Interviewer: The target is an archaeal KaiC domain-containing protein: MVTLLKTGVEGLDSIFKGGVREGSNLLLIGPPGTGKSILTMQFLVEGAKNKEPGLCILYESEIEDYLLYADSLKIPLRKYVDAKIITIIKQSTTVQKIPTFSTPLEQIKKGKVTRIVLDSLTMFGYIHSENTKSFRFEVLKFLSLMKGYTLLATAESADLSIDKHSAKTEEFLFDGVIHVTKIRQESTFERVLNITKIRGQQHLLNIYPFFIEEGGVHVYPDQLPFALISHDENIRSGKKVQKK

The starting minibinder is: SSEESSRIIYAALRELTKMMKAMGFSLEEIMDFQLNDPEFRRLARQYVRSKDPARREELLQQMKELIRGLQ

Co-folded model of the target and the binder:
Amino acid sequence: MVTLLKTGVEGLDSIFKGGVREGSNLLLIGPPGTGKSILTMQFLVEGAKNKEPGLCILYESEIEDYLLYADSLKIPLRKYVDAKIITIIKQSTTVQKIPTFSTPLEQIKKGKVTRIVLDSLTMFGYIHSENTKSFRFEVLKFLSLMKGYTLLATAESADLSIDKHSAKTEEFLFDGVIHVTKIRQESTFERVLNITKIRGQQHLLNIYPFFIEEGGVHVYPDQLPFALISHDENIRSGKKVQKK
Amino acid sequence: SSEESSRIIYAALRELTKMMKAMGFSLEEIMDFQLNDPEFRRLARQYVRSKDPARREELLQQMKELIRGLQ
């Protein structure tokens, strides 16, 4: 029997036909400013609304900055952190310290944690940047520890700076991969979410527009990005391909 | 702003999608029409590129008329 967990992101659960599979490992990739952290906040809050404990492992931002960002969008993350339903752990990024999961593992075992966020896998890669095989091994090791927990990890796309050969390798390691990006067209821009991989689940389409609004990210599953609609005929010929 | 312009464009496109749904078209049919109908794409392209609210409203009405003609 497959249990689906709602993402807490409006429109996204419709695309996943009810939510993401419990126990799956998801990777959310995109440049800065595309809403990756907001999606992680909504994911944790959705679990907390159902009294399901959540864990957030932060590498890049400080805990208070993460909370302030949620506050600015009226995402009630601080409420559930104060109530100890969501735990946020800031991990050190010192060169001589491999991240440990002893405290998170204790919390997971005691609290019956359902949802885990890692923001960002990119900083984990910087810690291991001297050895591509070591980084890949550490990612595989981390994912094996997440078996049986629903994980949403974030990363920057080609900006990982880990190894150009290994960027697609990281995507291969996950059960699902979601790309978020900005498309600029003349005097406008739009944010788009592209589901490039999801094992064991059906999804409706590949690419959807979204906005960052009060309450968080709102995905429009019934709408095409206007760049696809308004673009000239050259896309079909392959003579000019938009990079996303 | 560019984000405000994007919101206006999407509000118009959502209105058109809602109209086609009310006429009985499936989402798949709506997306196929929006991607492949040459006149709709031409009007939509002009809508996106226009900065004049009066011109945008005129183009929106033309897109609505085009859609009504599909029945």

Designer: Every structure and change in binding here is predicted, not measured.

Interviewer: Is the design with L27->F and R45->Y a better binder than the start?

Designer: No, it's predicted to be far poorer. Binder position 27 still meets target D222. In helix 3, Y45 trades arginine's hydrogen bond to the target's H231 backbone for one to N234, and binder S6 loses target F226. Either substitution could be responsible.

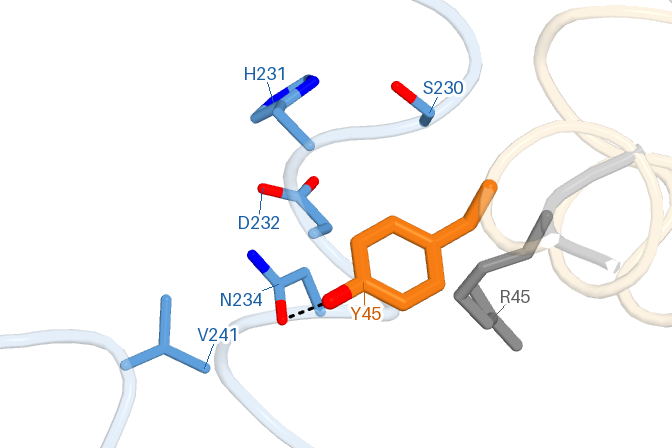
R45->Y near target S230, H231 and N234, with the old side chain gray, the new one orange and target residues blue. Each close-up shows one of several predicted models, with close polar atoms joined by dashes; the text follows the consensus of the predictions, so the two can differ.

Interviewer: What's the effect of L35->I with F40->W?

Designer: Negative, in the prediction. I35 keeps target L224 but loses L228, and the bulkier W40 only grazes target I229, where phenylalanine rested. Both remain hydrophobic, so shape probably matters along this target helix.

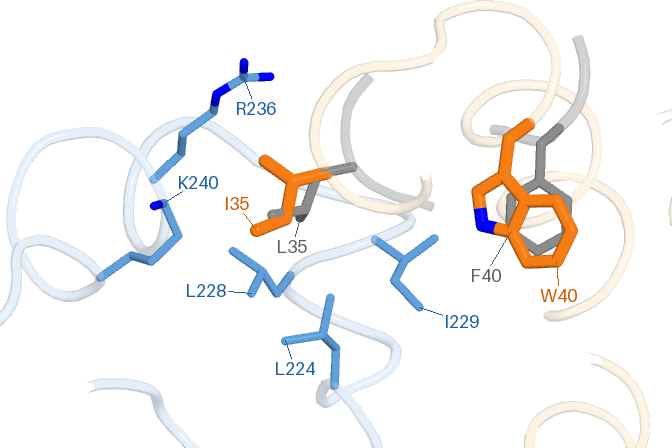
L35->I and F40->W near target L224, L228 and I229.

Interviewer: I only want improvements. Does S5->D with S6->A and Y10->R qualify?

Designer: It doesn't; predicted binding goes down. In helix 1, D5 hardly reaches target T188, and A6 loses serine's hydrogen bond to the target's F189 backbone. Tyrosine lay against target E190, P209, F211, P225 and F226, whereas R10 keeps only F211.

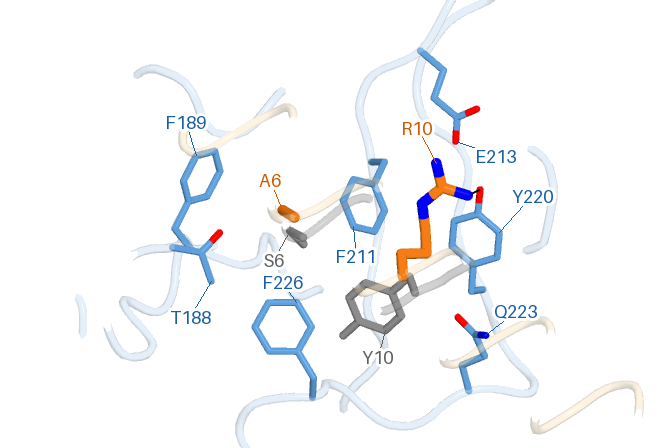
Y10->R and S6->A near target F189, F211 and F226.

Interviewer: Up, down or flat after L35->A and A44->S?

Designer: Down, computationally. The short A35 loses target L228 and only brushes L224, while position 44 stays marginal to target I229 and S230. Lost hydrophobic contact is the likely cost.

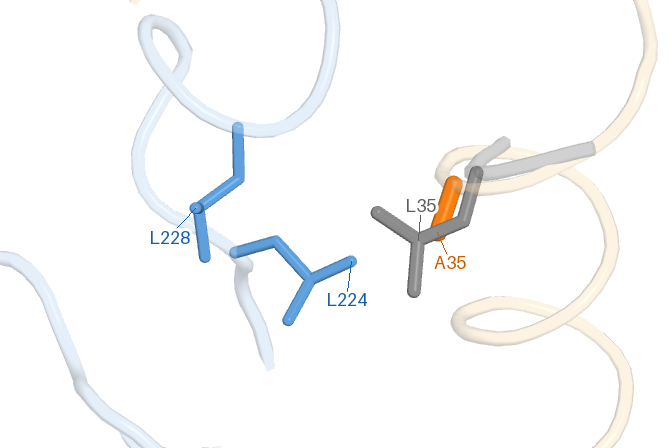
L35->A near target L224 and L228.

Interviewer: Do M31->H, D32->S and A44->F make a better binder?

Designer: Yes, a better one is predicted, and all three enter the baseline. H31 gives up target L205, keeps L224 and hydrogen-bonds to the D222 backbone. S32 bonds to the target's K239 backbone, where aspartate had no stable partner. F44 covers target F226, I229 and S230, largely beyond alanine's reach. Their shares of the gain can't be separated.

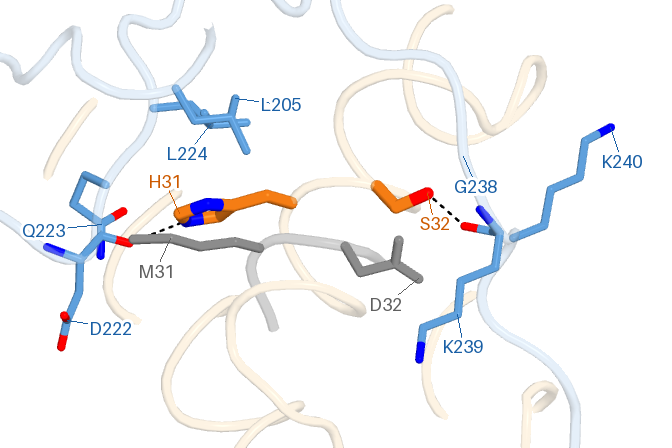
M31->H and D32->S near target D222, L224 and K239.

Interviewer: What's the effect of S6->P with Y10->H?

Designer: Positive, as modelled, so both carry forward. P6 keeps target F211 and F226, while H10 keeps F211 and moves toward Y220 and Q223. Both lose their hydrogen bonds, but binder L13 regains target F226 and T17 bonds to target Q223. Helix 1, whose first turn can accommodate proline, may sit better overall.

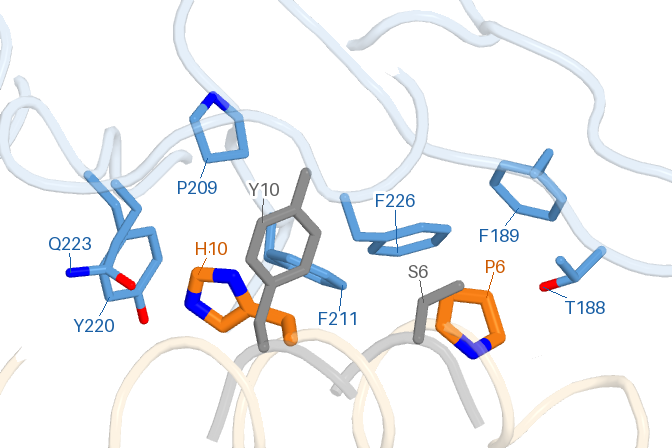
Y10->H and S6->P near target F211, Y220, Q223 and F226.

Interviewer: Does H10->I with Q34->H qualify as an improvement?

Designer: It doesn't; predicted binding falls sharply. The substitutions replace the ring against target F211, Y220 and Q223 and the glutamine against I229. The variant can't be placed reliably, so its contacts offer no explanation.

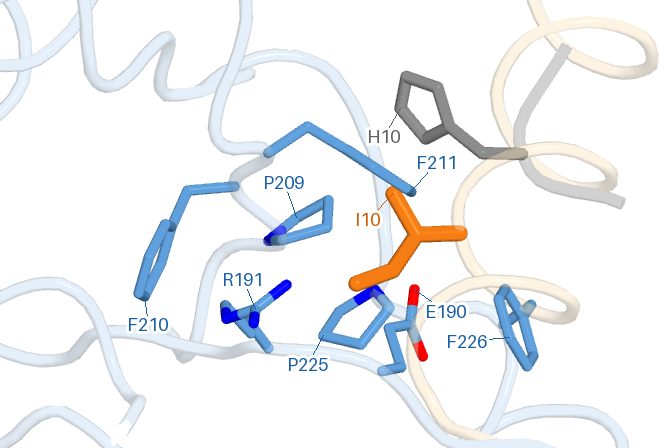
H10->I, overlaid on the earlier design's pose, near target P209, F211 and F226.

Interviewer: Which way does binding go with T17->D, H31->T and V48->N?

Designer: Far down, in the model, with no trustworthy pose. In the baseline, T17 bonds to target Q223, H31 bonds to the D222 backbone, and V48 is peripheral. A new negative charge near target D222 might be unwelcome, but that is conjecture.

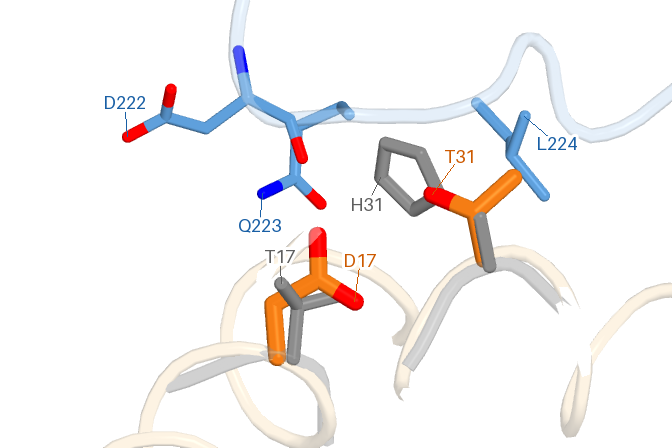
H31->T and T17->D, overlaid on the earlier design's pose, near target D222, Q223 and L224.

Interviewer: Is the design with S2->E and T17->P a better binder?

Designer: No, it's expected to be much poorer, and its placement is uncertain. S2 only skimmed target T188. Proline removes the hydroxyl that bonded to target Q223 and, this deep in helix 1, may disrupt the helix.

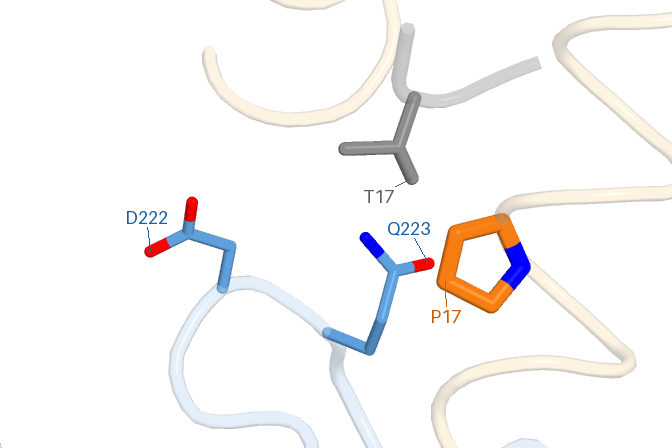
T17->P, overlaid on the earlier design's pose, near target D222 and Q223.

Interviewer: What's the effect of R7->D, K21->S and L27->M?

Designer: Strongly negative in the prediction, and the binder shifts. D7 keeps target F211 but loses the bond to the I212 backbone. S21 loses lysine's salt bridge to target D222, which M27 still touches. Removing two positive charges beside an acidic stretch of the target plausibly hurts.

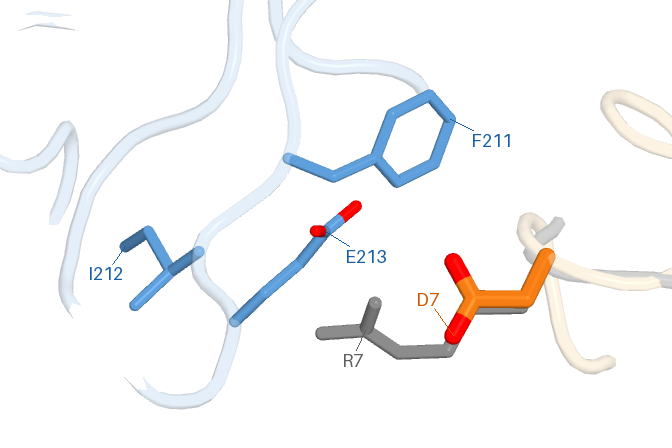
R7->D near target F211, I212 and E213.

Interviewer: Does H10->N with V48->A make the cut?

Designer: It doesn't; computed binding goes down. N10 keeps target F211 but loses Y220 and Q223, suggesting a small amide can't span this site as histidine does. A48 remains marginal, though binder R45 loses contact with target S230.

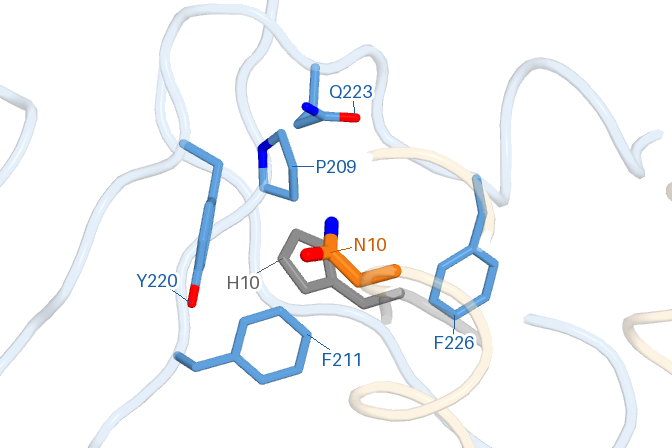
H10->N near target F211, Y220 and Q223.

Interviewer: Up, down or flat after S5->G and L27->V?

Designer: About flat, by prediction, so the baseline stands. G5 gives up a faint contact with target T188, and V27 still reaches target D222. Target Q223 now meets binder L13 instead of T17.

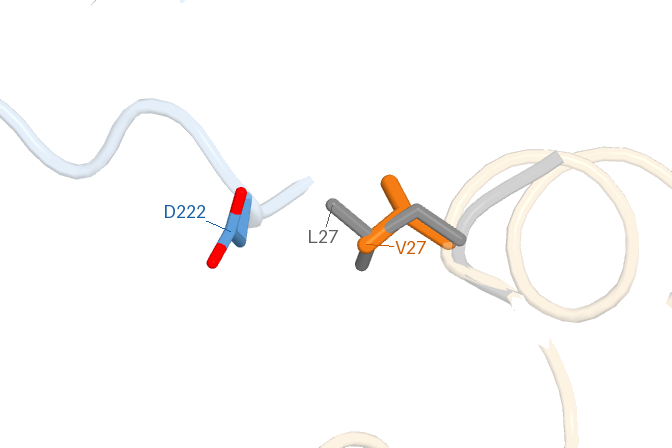
L27->V near target D222.

Interviewer: Do P6->A, H10->Y and L35->D give a better binder?

Designer: No, the prediction is far poorer. A6 keeps proline's partners, and Y10 recovers its bond to target E190 but leaves Y220 and Q223. D35 largely withdraws from target L224 and L228, hydrophobic neighbors that probably suit a charge badly.

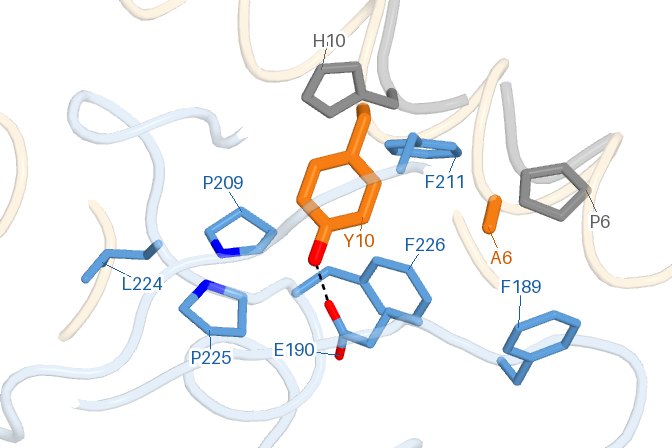
H10->Y and P6->A near target E190, F211 and F226.

Interviewer: What's the effect of I9->F, T17->S and Q34->M?

Designer: Strongly negative, as modelled. F9 adds target I229 and M34 adds L224, but S17 loses Q223. The binder shifts, and its L13 loses target F226 and I229, so the extra bulk may displace existing contacts.

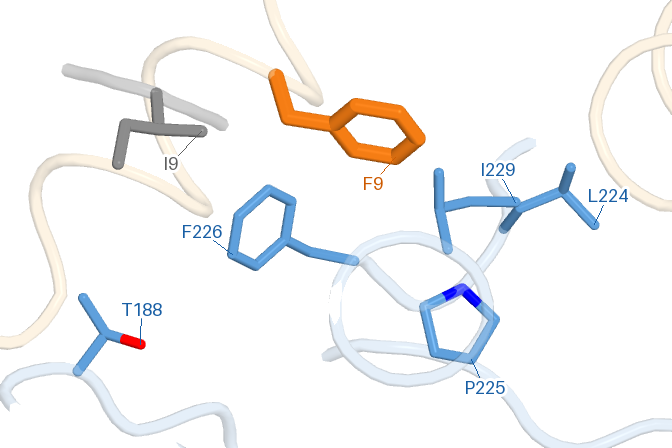
I9->F near target F226 and I229.

Interviewer: Does R14->L with F40->L and R41->V qualify?

Designer: It doesn't; expected binding drops steeply. L14 keeps target Q223 but loses Y220. L40 falls away from target I229, and V41 can't make arginine's hydrogen bond to that residue's backbone. All three side chains are shorter and may lack the reach.

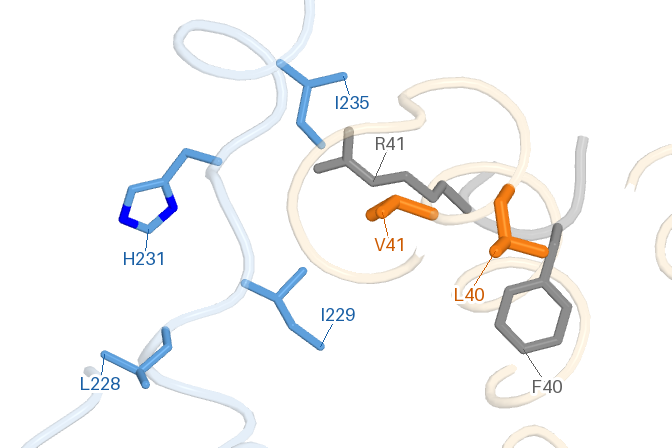
R41->V and F40->L near target L228, I229 and H231.

Interviewer: And binding after S5->D and H31->Y?

Designer: Up, in the prediction, and both join the baseline. D5 hydrogen-bonds to target T188, which serine scarcely reached. Y31 exchanges the target's D222 backbone bond for bonds to the Q223 and L224 backbone, lying against both residues. Aspartate made no such bond in the earlier design with S5->D, so its contribution may depend on its neighbors.

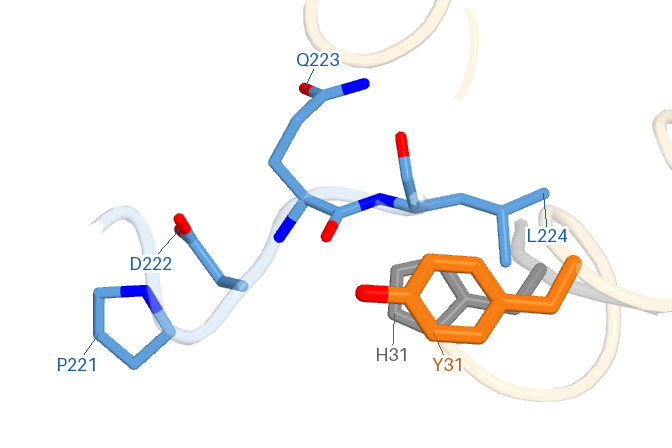
H31->Y near target D222, Q223 and L224.

Interviewer: Is the design with R14->N and L35->W a better binder?

Designer: No, it's predicted to be poorer. N14 swaps target Y220 for Q223, while W35 keeps target L224 and L228 and adds R236. Losing Y220 may matter, but the contacts don't clearly explain the decline.

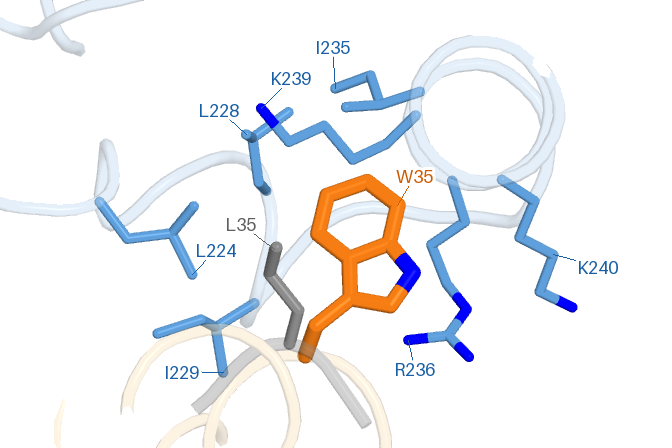
L35->W near target L224, L228 and R236.

Interviewer: What's the effect of L27->I with Y31->I?

Designer: Negative, as computed. I27 still meets target D222. I31 touches target L205 but loses Q223 and L224, and its side chain can't hydrogen-bond, which is the likelier cost.

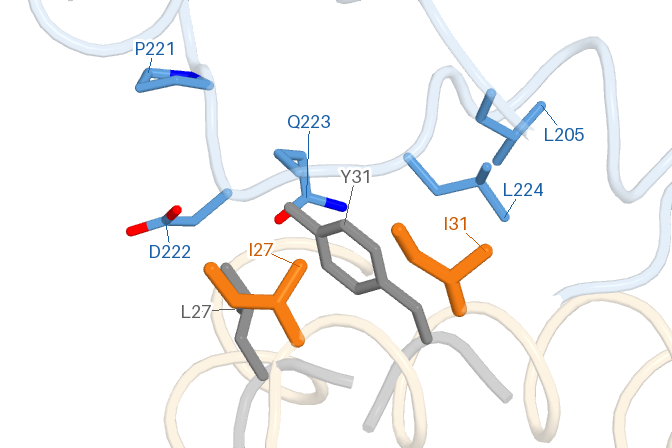
Y31->I and L27->I near target L205, D222, Q223 and L224.

Interviewer: Which design is best overall?

Designer: The one carrying S5->D, S6->P, Y10->H, M31->Y, D32->S and A44->F. It has a confidently modelled interface and is predicted to bind far better than the start.

Its sequence is: SSEEDPRIIHAALRELTKMMKAMGFSLEEIYSFQLNDPEFRRLFRQYVRSKDPARREELLQQMKELIRGLQ

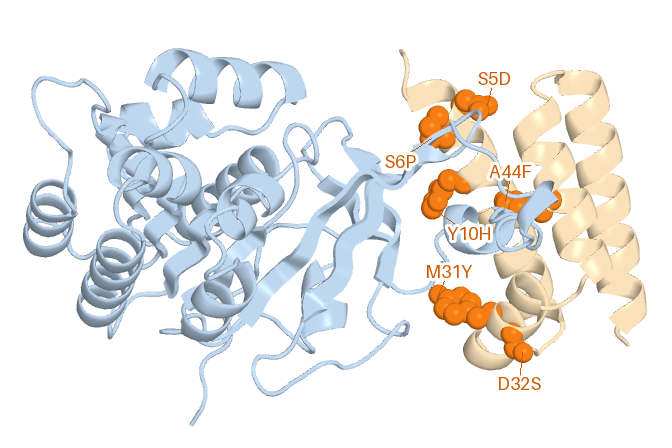
The final complex, with the target pale blue, the binder pale orange and side chains that differ from the start as orange spheres.

Interviewer: What does this target want from a binder?

Designer: The predictions favor hydrophobic cover for target F226 and I229, supplied by binder I9, L13, F40 and F44, with L35 against target L224 and L228. They favor a ring that can hydrogen-bond at binder position 31, beside the target's 222–224 backbone, and histidine at 10, paired with P6, across target F211, Y220 and Q223. Around that core, they favor keeping binder R7, R41 and R45 for bonds to the target backbone, R14 against target Y220 and D5 beside target T188.

They disfavor proline within helix 1 beyond its first turn, stripping out those arginines, and making position 35 smaller, larger or charged. Substitutions came in groups, so each of these preferences is an inference.